# Reshaping a minibinder against XkdN

The target is XkdN, a protein of the phage-like element PBSX from Bacillales. Its binding site is mostly helical, with a short strand and a loop alongside, and mixes hydrophobic and polar side chains.

Target sequence: MTNKNENMEVEANEVETKGRDVSFFLSGAAEEVTSEFVPISKRFKDGEGKIVKFEMKAIETEKVDEIQKQCMINDYVNRKLVGKKLDQQRFSARIAVESTLYPNFKDAQLRKSYKTEDPIEVAKKMLSVPGEYTELISNAMRINGFDDYDEDLVDDVKN

Starting binder, 63 residues: GLSPKEKAKALFKKLEEKGITDLDELQKEFQKFVNENGDSISDYMMAIYEFYNFLKELEKRSQ

Binder helix 2 lies near target Leu86 and Gln88, while helix 3 crosses target Phe91, Met141 and Phe146. All structures and outcomes here are computed, not measured. Each mutant carries replacements in the binder and is compared with the parent, the best design so far.

## 1. Met45 to Trp, Tyr49 to Trp

Met45 and Tyr49 both rest against target Met141 and Phe146, and Met45 also meets Phe91. The mutant ranks far worse. Trp45 loses target Met141, Trp49 loses Arg142 and Phe146, and binder Ile41 and Tyr44 shed contacts too. Two bulky indoles probably keep the helix from seating properly.

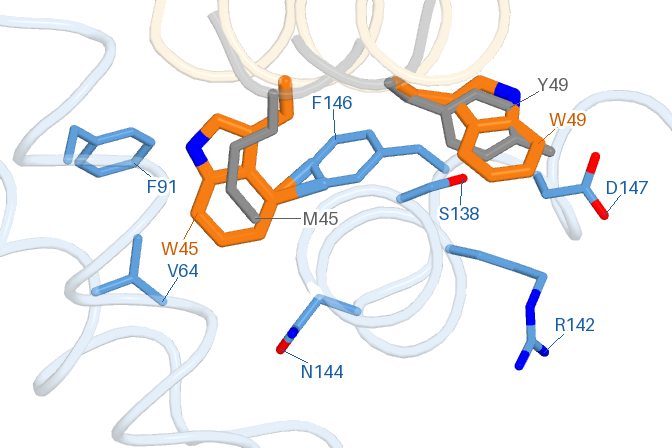
Met45 to Trp and Tyr49 to Trp near target Phe91, Arg142 and Phe146, with old side chains gray, new ones orange and target residues blue. Throughout, dashed lines are the polar contacts of just the one model drawn; the description keeps to bonds found in a majority of the models.

## 2. Asn35 to Glu, Ile41 to Val

Asn35 touches target Lys85, and Ile41 touches Val64, Asp65 and Gln68. Predicted binding is essentially unchanged, so the parent stays. Glu35 forms a salt bridge with target Lys85, while Val41 loses Asp65. The changes may be minor or may offset each other.

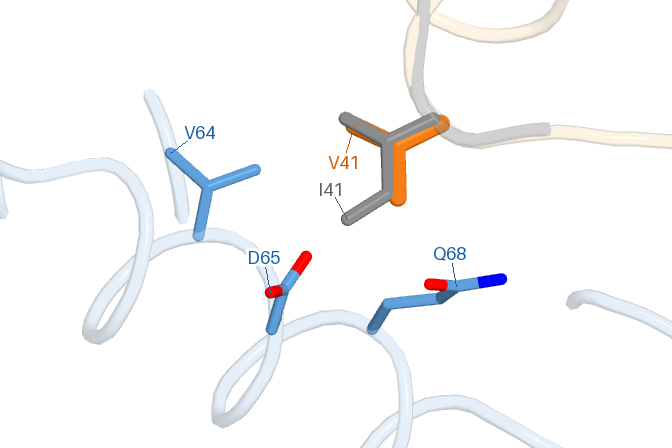
Ile41 to Val beside target Val64, Asp65 and Gln68.

## 3. Phe30 to Ser, Lys56 to Asn

Phe30 lies against target Gln88, while Lys56 touches Thr134 and pairs with Glu135. The result is a large predicted loss. Ser30 hydrogen-bonds to target Gln88, and Asn56 to Thr134 and Glu135, but these bonds apparently cannot make up for losing an aromatic ring and a salt bridge together.

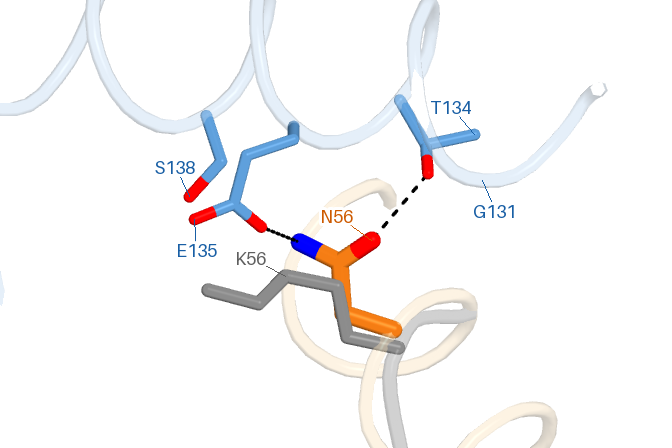
Lys56 to Asn beside target Thr134 and Glu135.

## 4. Gln31 to Ser, Tyr44 to Ile, Met46 to Thr, Glu50 to Tyr

Gln31 hydrogen-bonds to the target backbone at Leu86 and Gln88. Tyr44 touches target Gln68 and Leu86, Met46 touches Phe146, and Glu50 has no stable partner.

The combination is computed to be favorable and becomes the parent. Ser31 hydrogen-bonds to target Gln88, Ile44 meets Leu86 and Phe91, Thr46 only grazes Phe146, and Tyr50 hydrogen-bonds to Asp148. Binder Ile41 shifts toward target Phe91, and Met45 reaches Ile95. Smaller side chains may allow closer hydrophobic packing, though no single replacement can be credited.

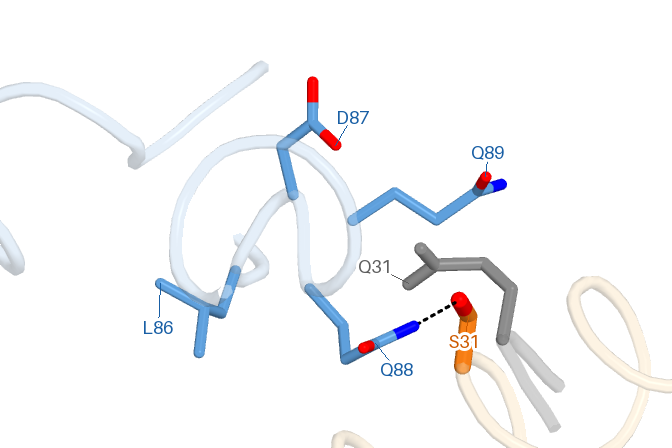
Gln31 to Ser beside target Leu86 and Gln88.

## 5. Ile41 to Gln, Ile48 to Met, Phe54 to Tyr, Glu57 to Lys

Ile41 now contacts target Gln68 and Phe91, and Ile48 contacts Phe91, Ser92 and Met141. Phe54 and Glu57 make no lasting target contact. The mutant ranks about level with the parent and is set aside. Gln41 trades target Phe91 for Val64 and hydrogen bonds to Asp65 and Gln68, while Met48 adds Gln88. Extra contacts need not improve a prediction.

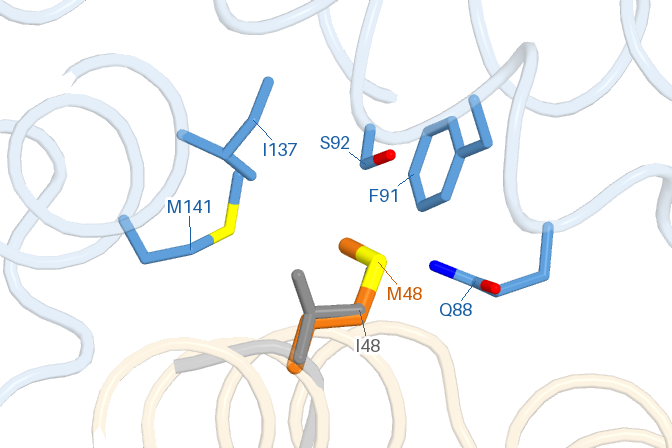
Ile48 to Met among target Gln88, Phe91, Ser92 and Met141.

## 6. Lys13 to Arg, Ile41 to Val

Lys13 has no regular target partner, and Ile41 touches target Gln68 and Phe91. The pair is computed to be neutral and is not kept. Val41 retains only target Gln68, suggesting that its contact with Phe91 is dispensable.

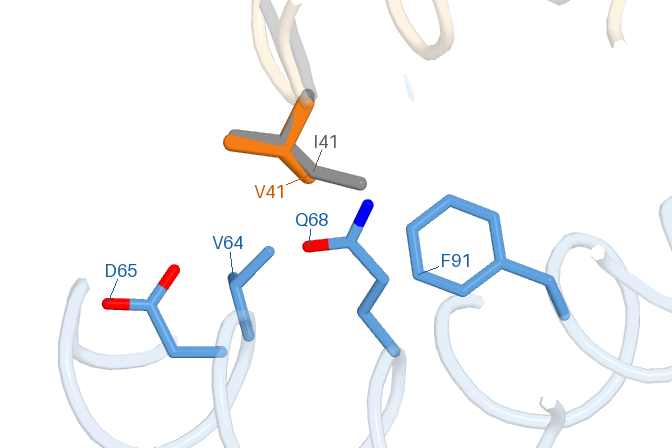
Ile41 to Val near target Gln68 and Phe91.

## 7. Leu26 to Ala, Ile41 to Val

Leu26, in helix 2, does not engage the target, and Ile41 again starts against target Gln68 and Phe91. Predicted binding is much weaker. Val41 behaves as in mutant 6, so suspicion falls on Ala26. The contacts do not explain the loss, but leucine may support the binder's own fold.

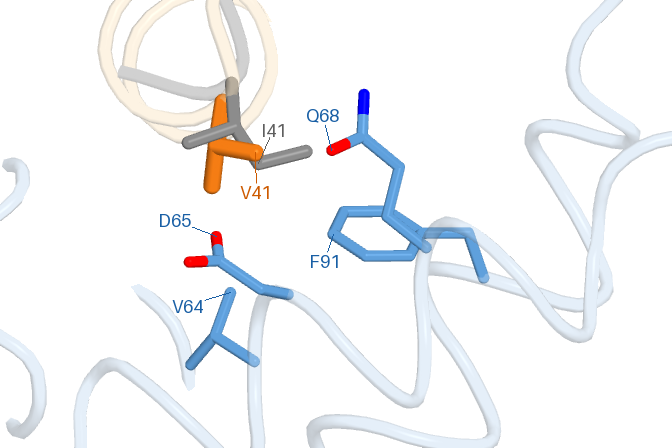
Ile41 to Val with target Val64, Gln68 and Phe91.

## 8. Lys9 to His, Ser31 to Tyr, Val34 to Gln, Thr46 to Tyr

Ser31 and Val34 both meet target Gln88, Thr46 skims Phe146, and Lys9 has no stable contact. This set ranks far worse, and no reliable binding arrangement emerges. Larger side chains might crowd target Gln88, but the cause cannot be located.

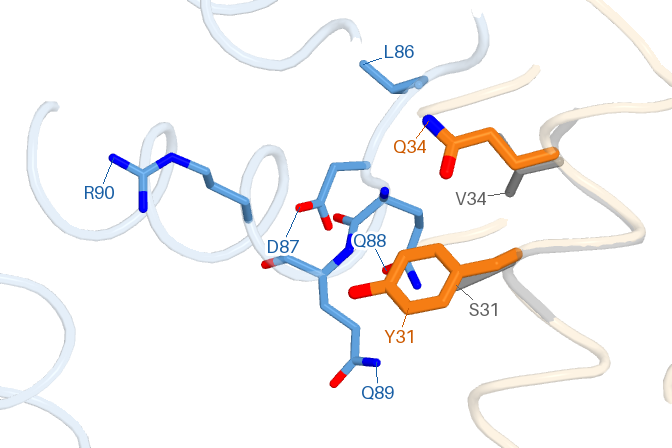
Ser31 to Tyr and Val34 to Gln, overlaid on the parent's pose near target Leu86 and Gln88.

## 9. Gln27 to Leu, Glu29 to Arg

Gln27 hydrogen-bonds to target Gln88 and rests on Gln89, whereas Glu29 has no consistent partner. The pair is computed to be unfavorable. Leu27 still touches target Gln89, but its side chain cannot hydrogen-bond. That is a plausible cause, although Arg29, which remains out of contact, may contribute.

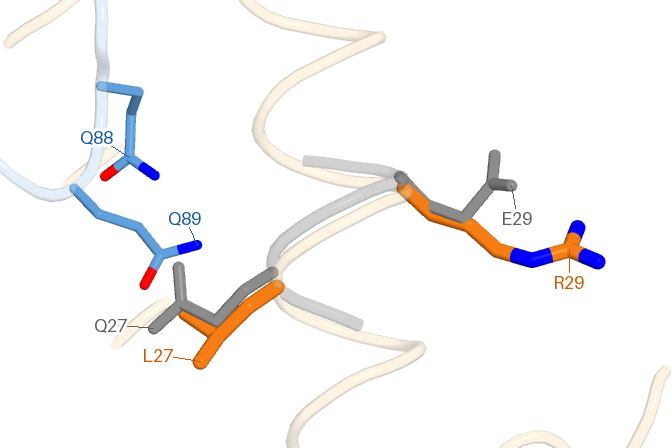
Gln27 to Leu and Glu29 to Arg near target Gln88 and Gln89.

## 10. Ser31 to Asn, Ile41 to Val

Ser31 hydrogen-bonds to target Gln88, and Ile41 contacts Gln68 and Phe91. A large predicted loss follows. Val41 keeps target Gln68, as before, while Asn31 bonds to Gln89 in place of Gln88. Since both serine and the original glutamine engage target Gln88, the choice of partner may matter more than size.

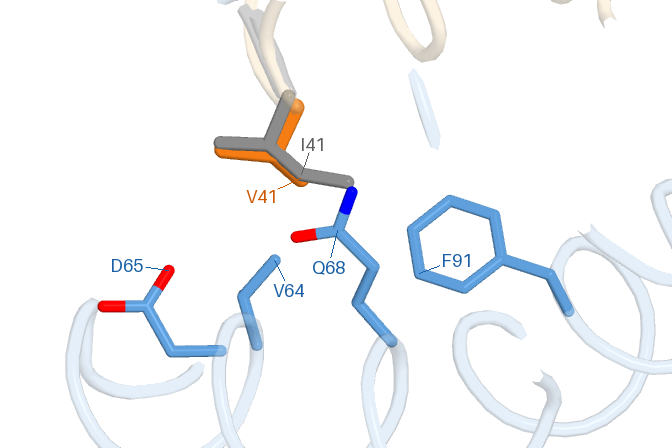
Ile41 to Val alongside target Asp65, Gln68 and Phe91.

## 11. Gln27 to Lys, Tyr49 to Glu, Tyr50 to Trp, Leu55 to Phe

Gln27 bonds to target Gln88, Tyr49 spans Met141, Arg142, Phe146 and Asp147, Tyr50 bonds to Asp148, and Leu55 brushes Thr134. Predicted binding is far weaker, with no dependable model of the complex. Among several possible causes, Glu49 would remove an aromatic ring and bring negative charge near target Asp147 and Asp148.

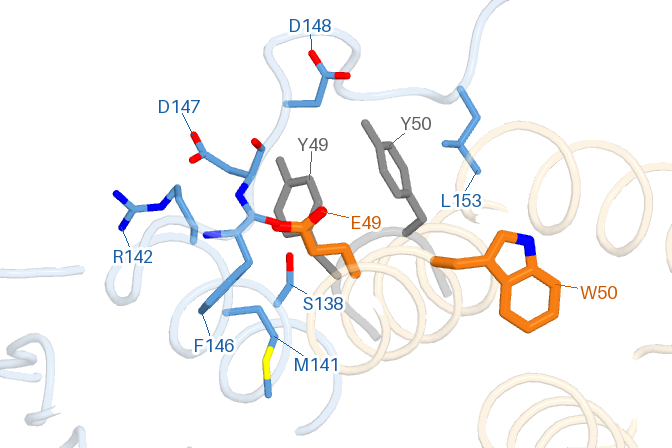
Tyr49 to Glu and Tyr50 to Trp, overlaid on the parent's pose near target Met141, Phe146 and Asp148.

## 12. Phe30 to Met, Ile41 to Thr, Ser42 to Leu, Ile48 to Met

Phe30 leans on target Gln88, Ile41 on Gln68 and Phe91, and Ile48 on Phe91, Ser92 and Met141. Ser42 hardly reaches target Phe146.

The mutant ranks much worse. Thr41 bonds to target Gln68, Leu42 meets Phe146, and Met48 packs as in mutant 5. However, Met30 scarcely touches target Gln88, and binder Gln27 loses its bond there. That bond also disappears in mutant 3, hinting that Phe30 helps organize this region.

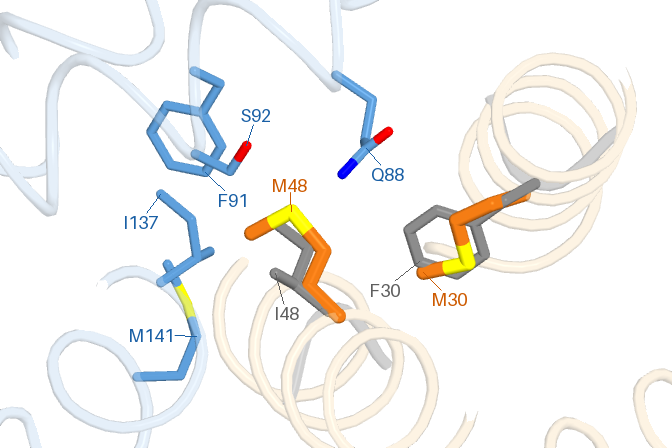
Ile48 to Met and Phe30 to Met near target Gln88, Phe91 and Met141.

## 13. Lys5 to Gln, Phe12 to Tyr, Ile48 to Pro, Tyr49 to Asn

Lys5 forms salt bridges with target Asp148 and Asp150, while Phe12 lacks a target partner. Ile48 and Tyr49 cover the surface around target Met141. The set is computed to be strongly unfavorable, and its placement on the target is uncertain. Proline could disrupt helix 3, and asparagine offers little hydrophobic surface.

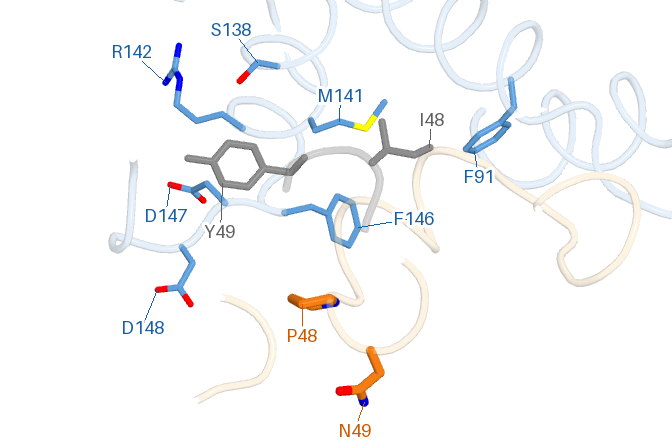
Tyr49 to Asn and Ile48 to Pro, overlaid on the parent's pose near target Phe91, Met141 and Phe146.

## 14. Leu26 to Pro, Gln27 to Leu

Leu26 makes no persistent target contact, and Gln27 engages target Gln88 and Gln89. The predicted loss is large. Leu27 again keeps only target Gln89, and binder Ile48 loses Ser92. The drop exceeds that of mutant 9, which fits a structural role for Leu26 or helix distortion by proline.

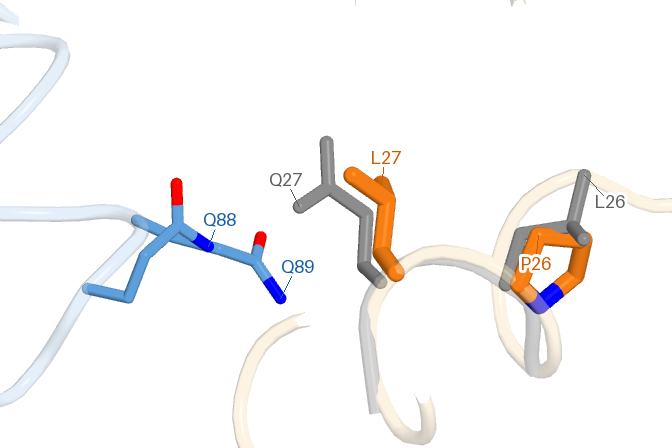
Gln27 to Leu and Leu26 to Pro near target Gln88 and Gln89.

## 15. Gln27 to Trp, Phe30 to Arg, Tyr52 to Arg, Glu57 to Arg

Gln27 and Phe30 meet target Gln88, Tyr52 lies on Thr134, Ile137 and Ser138, and Glu57 has no fixed partner. The mutant ranks far worse and yields no trustworthy pose. Exchanging two aromatic interface residues for charged ones may spoil the packing, though the individual effects are unknown.

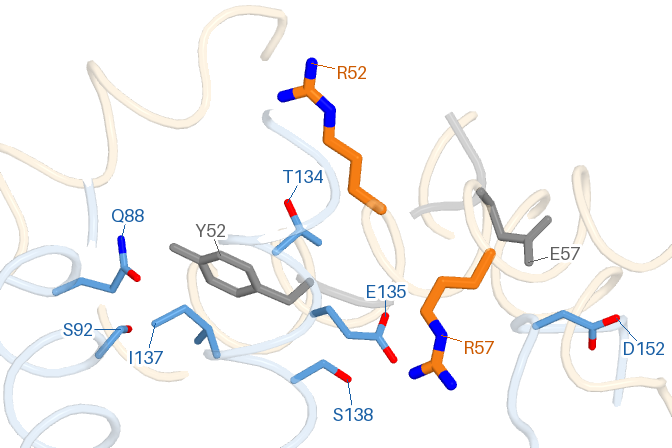
Tyr52 to Arg and Glu57 to Arg, overlaid on the parent's pose near target Thr134, Ile137 and Ser138.

## 16. Ser42 to Met, Ile48 to Trp, Tyr49 to Asn, Asn53 to Lys

Ser42 grazes target Phe146, Ile48 and Tyr49 flank Met141, and Asn53 hydrogen-bonds to Ser138. Predicted binding weakens sharply, and the complex cannot be modelled with confidence. Trp48 may be too bulky for a space that accepts isoleucine or methionine, while Asn49 may leave a gap.

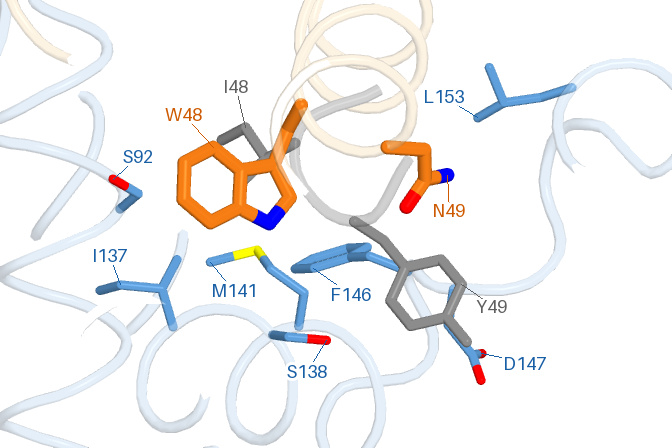
Tyr49 to Asn and Ile48 to Trp near target Ser92, Met141 and Phe146.

## 17. Lys9 to Phe, Glu59 to Ile

Neither Lys9, in helix 1, nor Glu59, late in helix 3, has a stable target contact. The pair gives a predicted gain and is kept. Ile59 settles against target Pro130, as does binder Leu23, while Phe9 remains out of contact. Covering the nonpolar proline ring is a plausible benefit, though Phe9 could also act through the binder's fold.

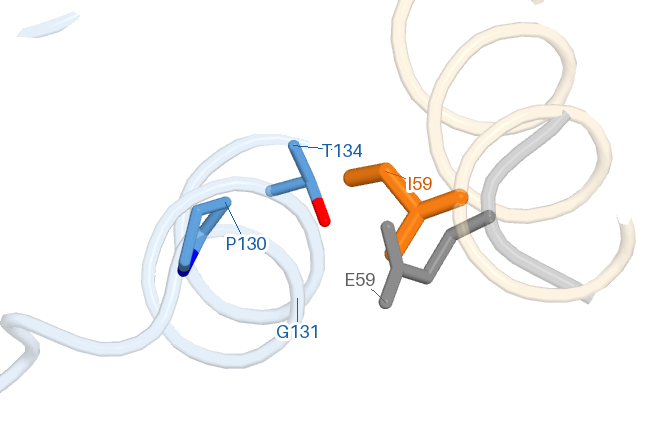
Glu59 to Ile beside target Pro130, Gly131 and Thr134.

## The final design

Mutant 17 is the best overall. It carries Ser31, Ile44, Thr46 and Tyr50 from mutant 4, plus Phe9 and Ile59. It ranks far better than the starting binder, and its interface is predicted with confidence.

Final sequence: GLSPKEKAFALFKKLEEKGITDLDELQKEFSKFVNENGDSISDIMTAIYYFYNFLKELIKRSQ

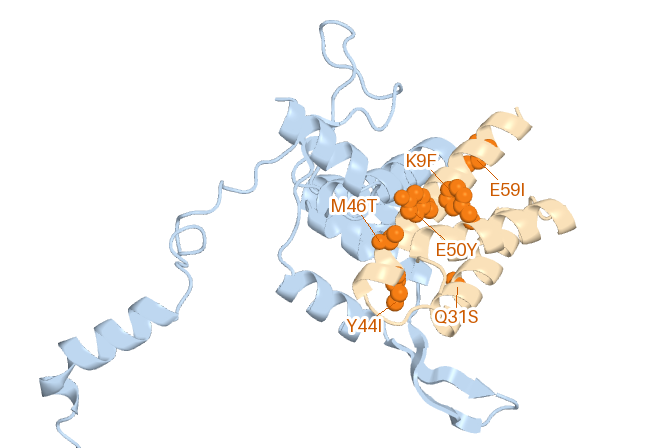
The final complex, with the target pale blue, the binder pale orange and side chains that differ from the start as orange spheres.

## What this target wants from a binder

The predictions favor a hydrophobic face on helix 3, with binder Ile44, Met45, Ile48 and Tyr49 covering target Leu86, Phe91, Met141 and Phe146. Further along, they favor Tyr52 against target Ile137, Asn53 bonding to Ser138, Lys56 pairing with Glu135, and nonpolar Ile59 on Pro130.

On helix 2, the favored arrangement surrounds target Gln88 with hydrogen bonds from binder Gln27 and Ser31 and the ring of Phe30. Binder Leu26 appears worth keeping despite its lack of target contact, whereas position 41 tolerates valine or glutamine in the combinations tested.

The predictions disfavor designs that lose the bonds to target Gln88, introduce helix prolines, replace binder Phe30 or Tyr49, or put tryptophan at binder positions 45, 48 or 49. Because every mutant combines replacements, these preferences remain inferences at any single position.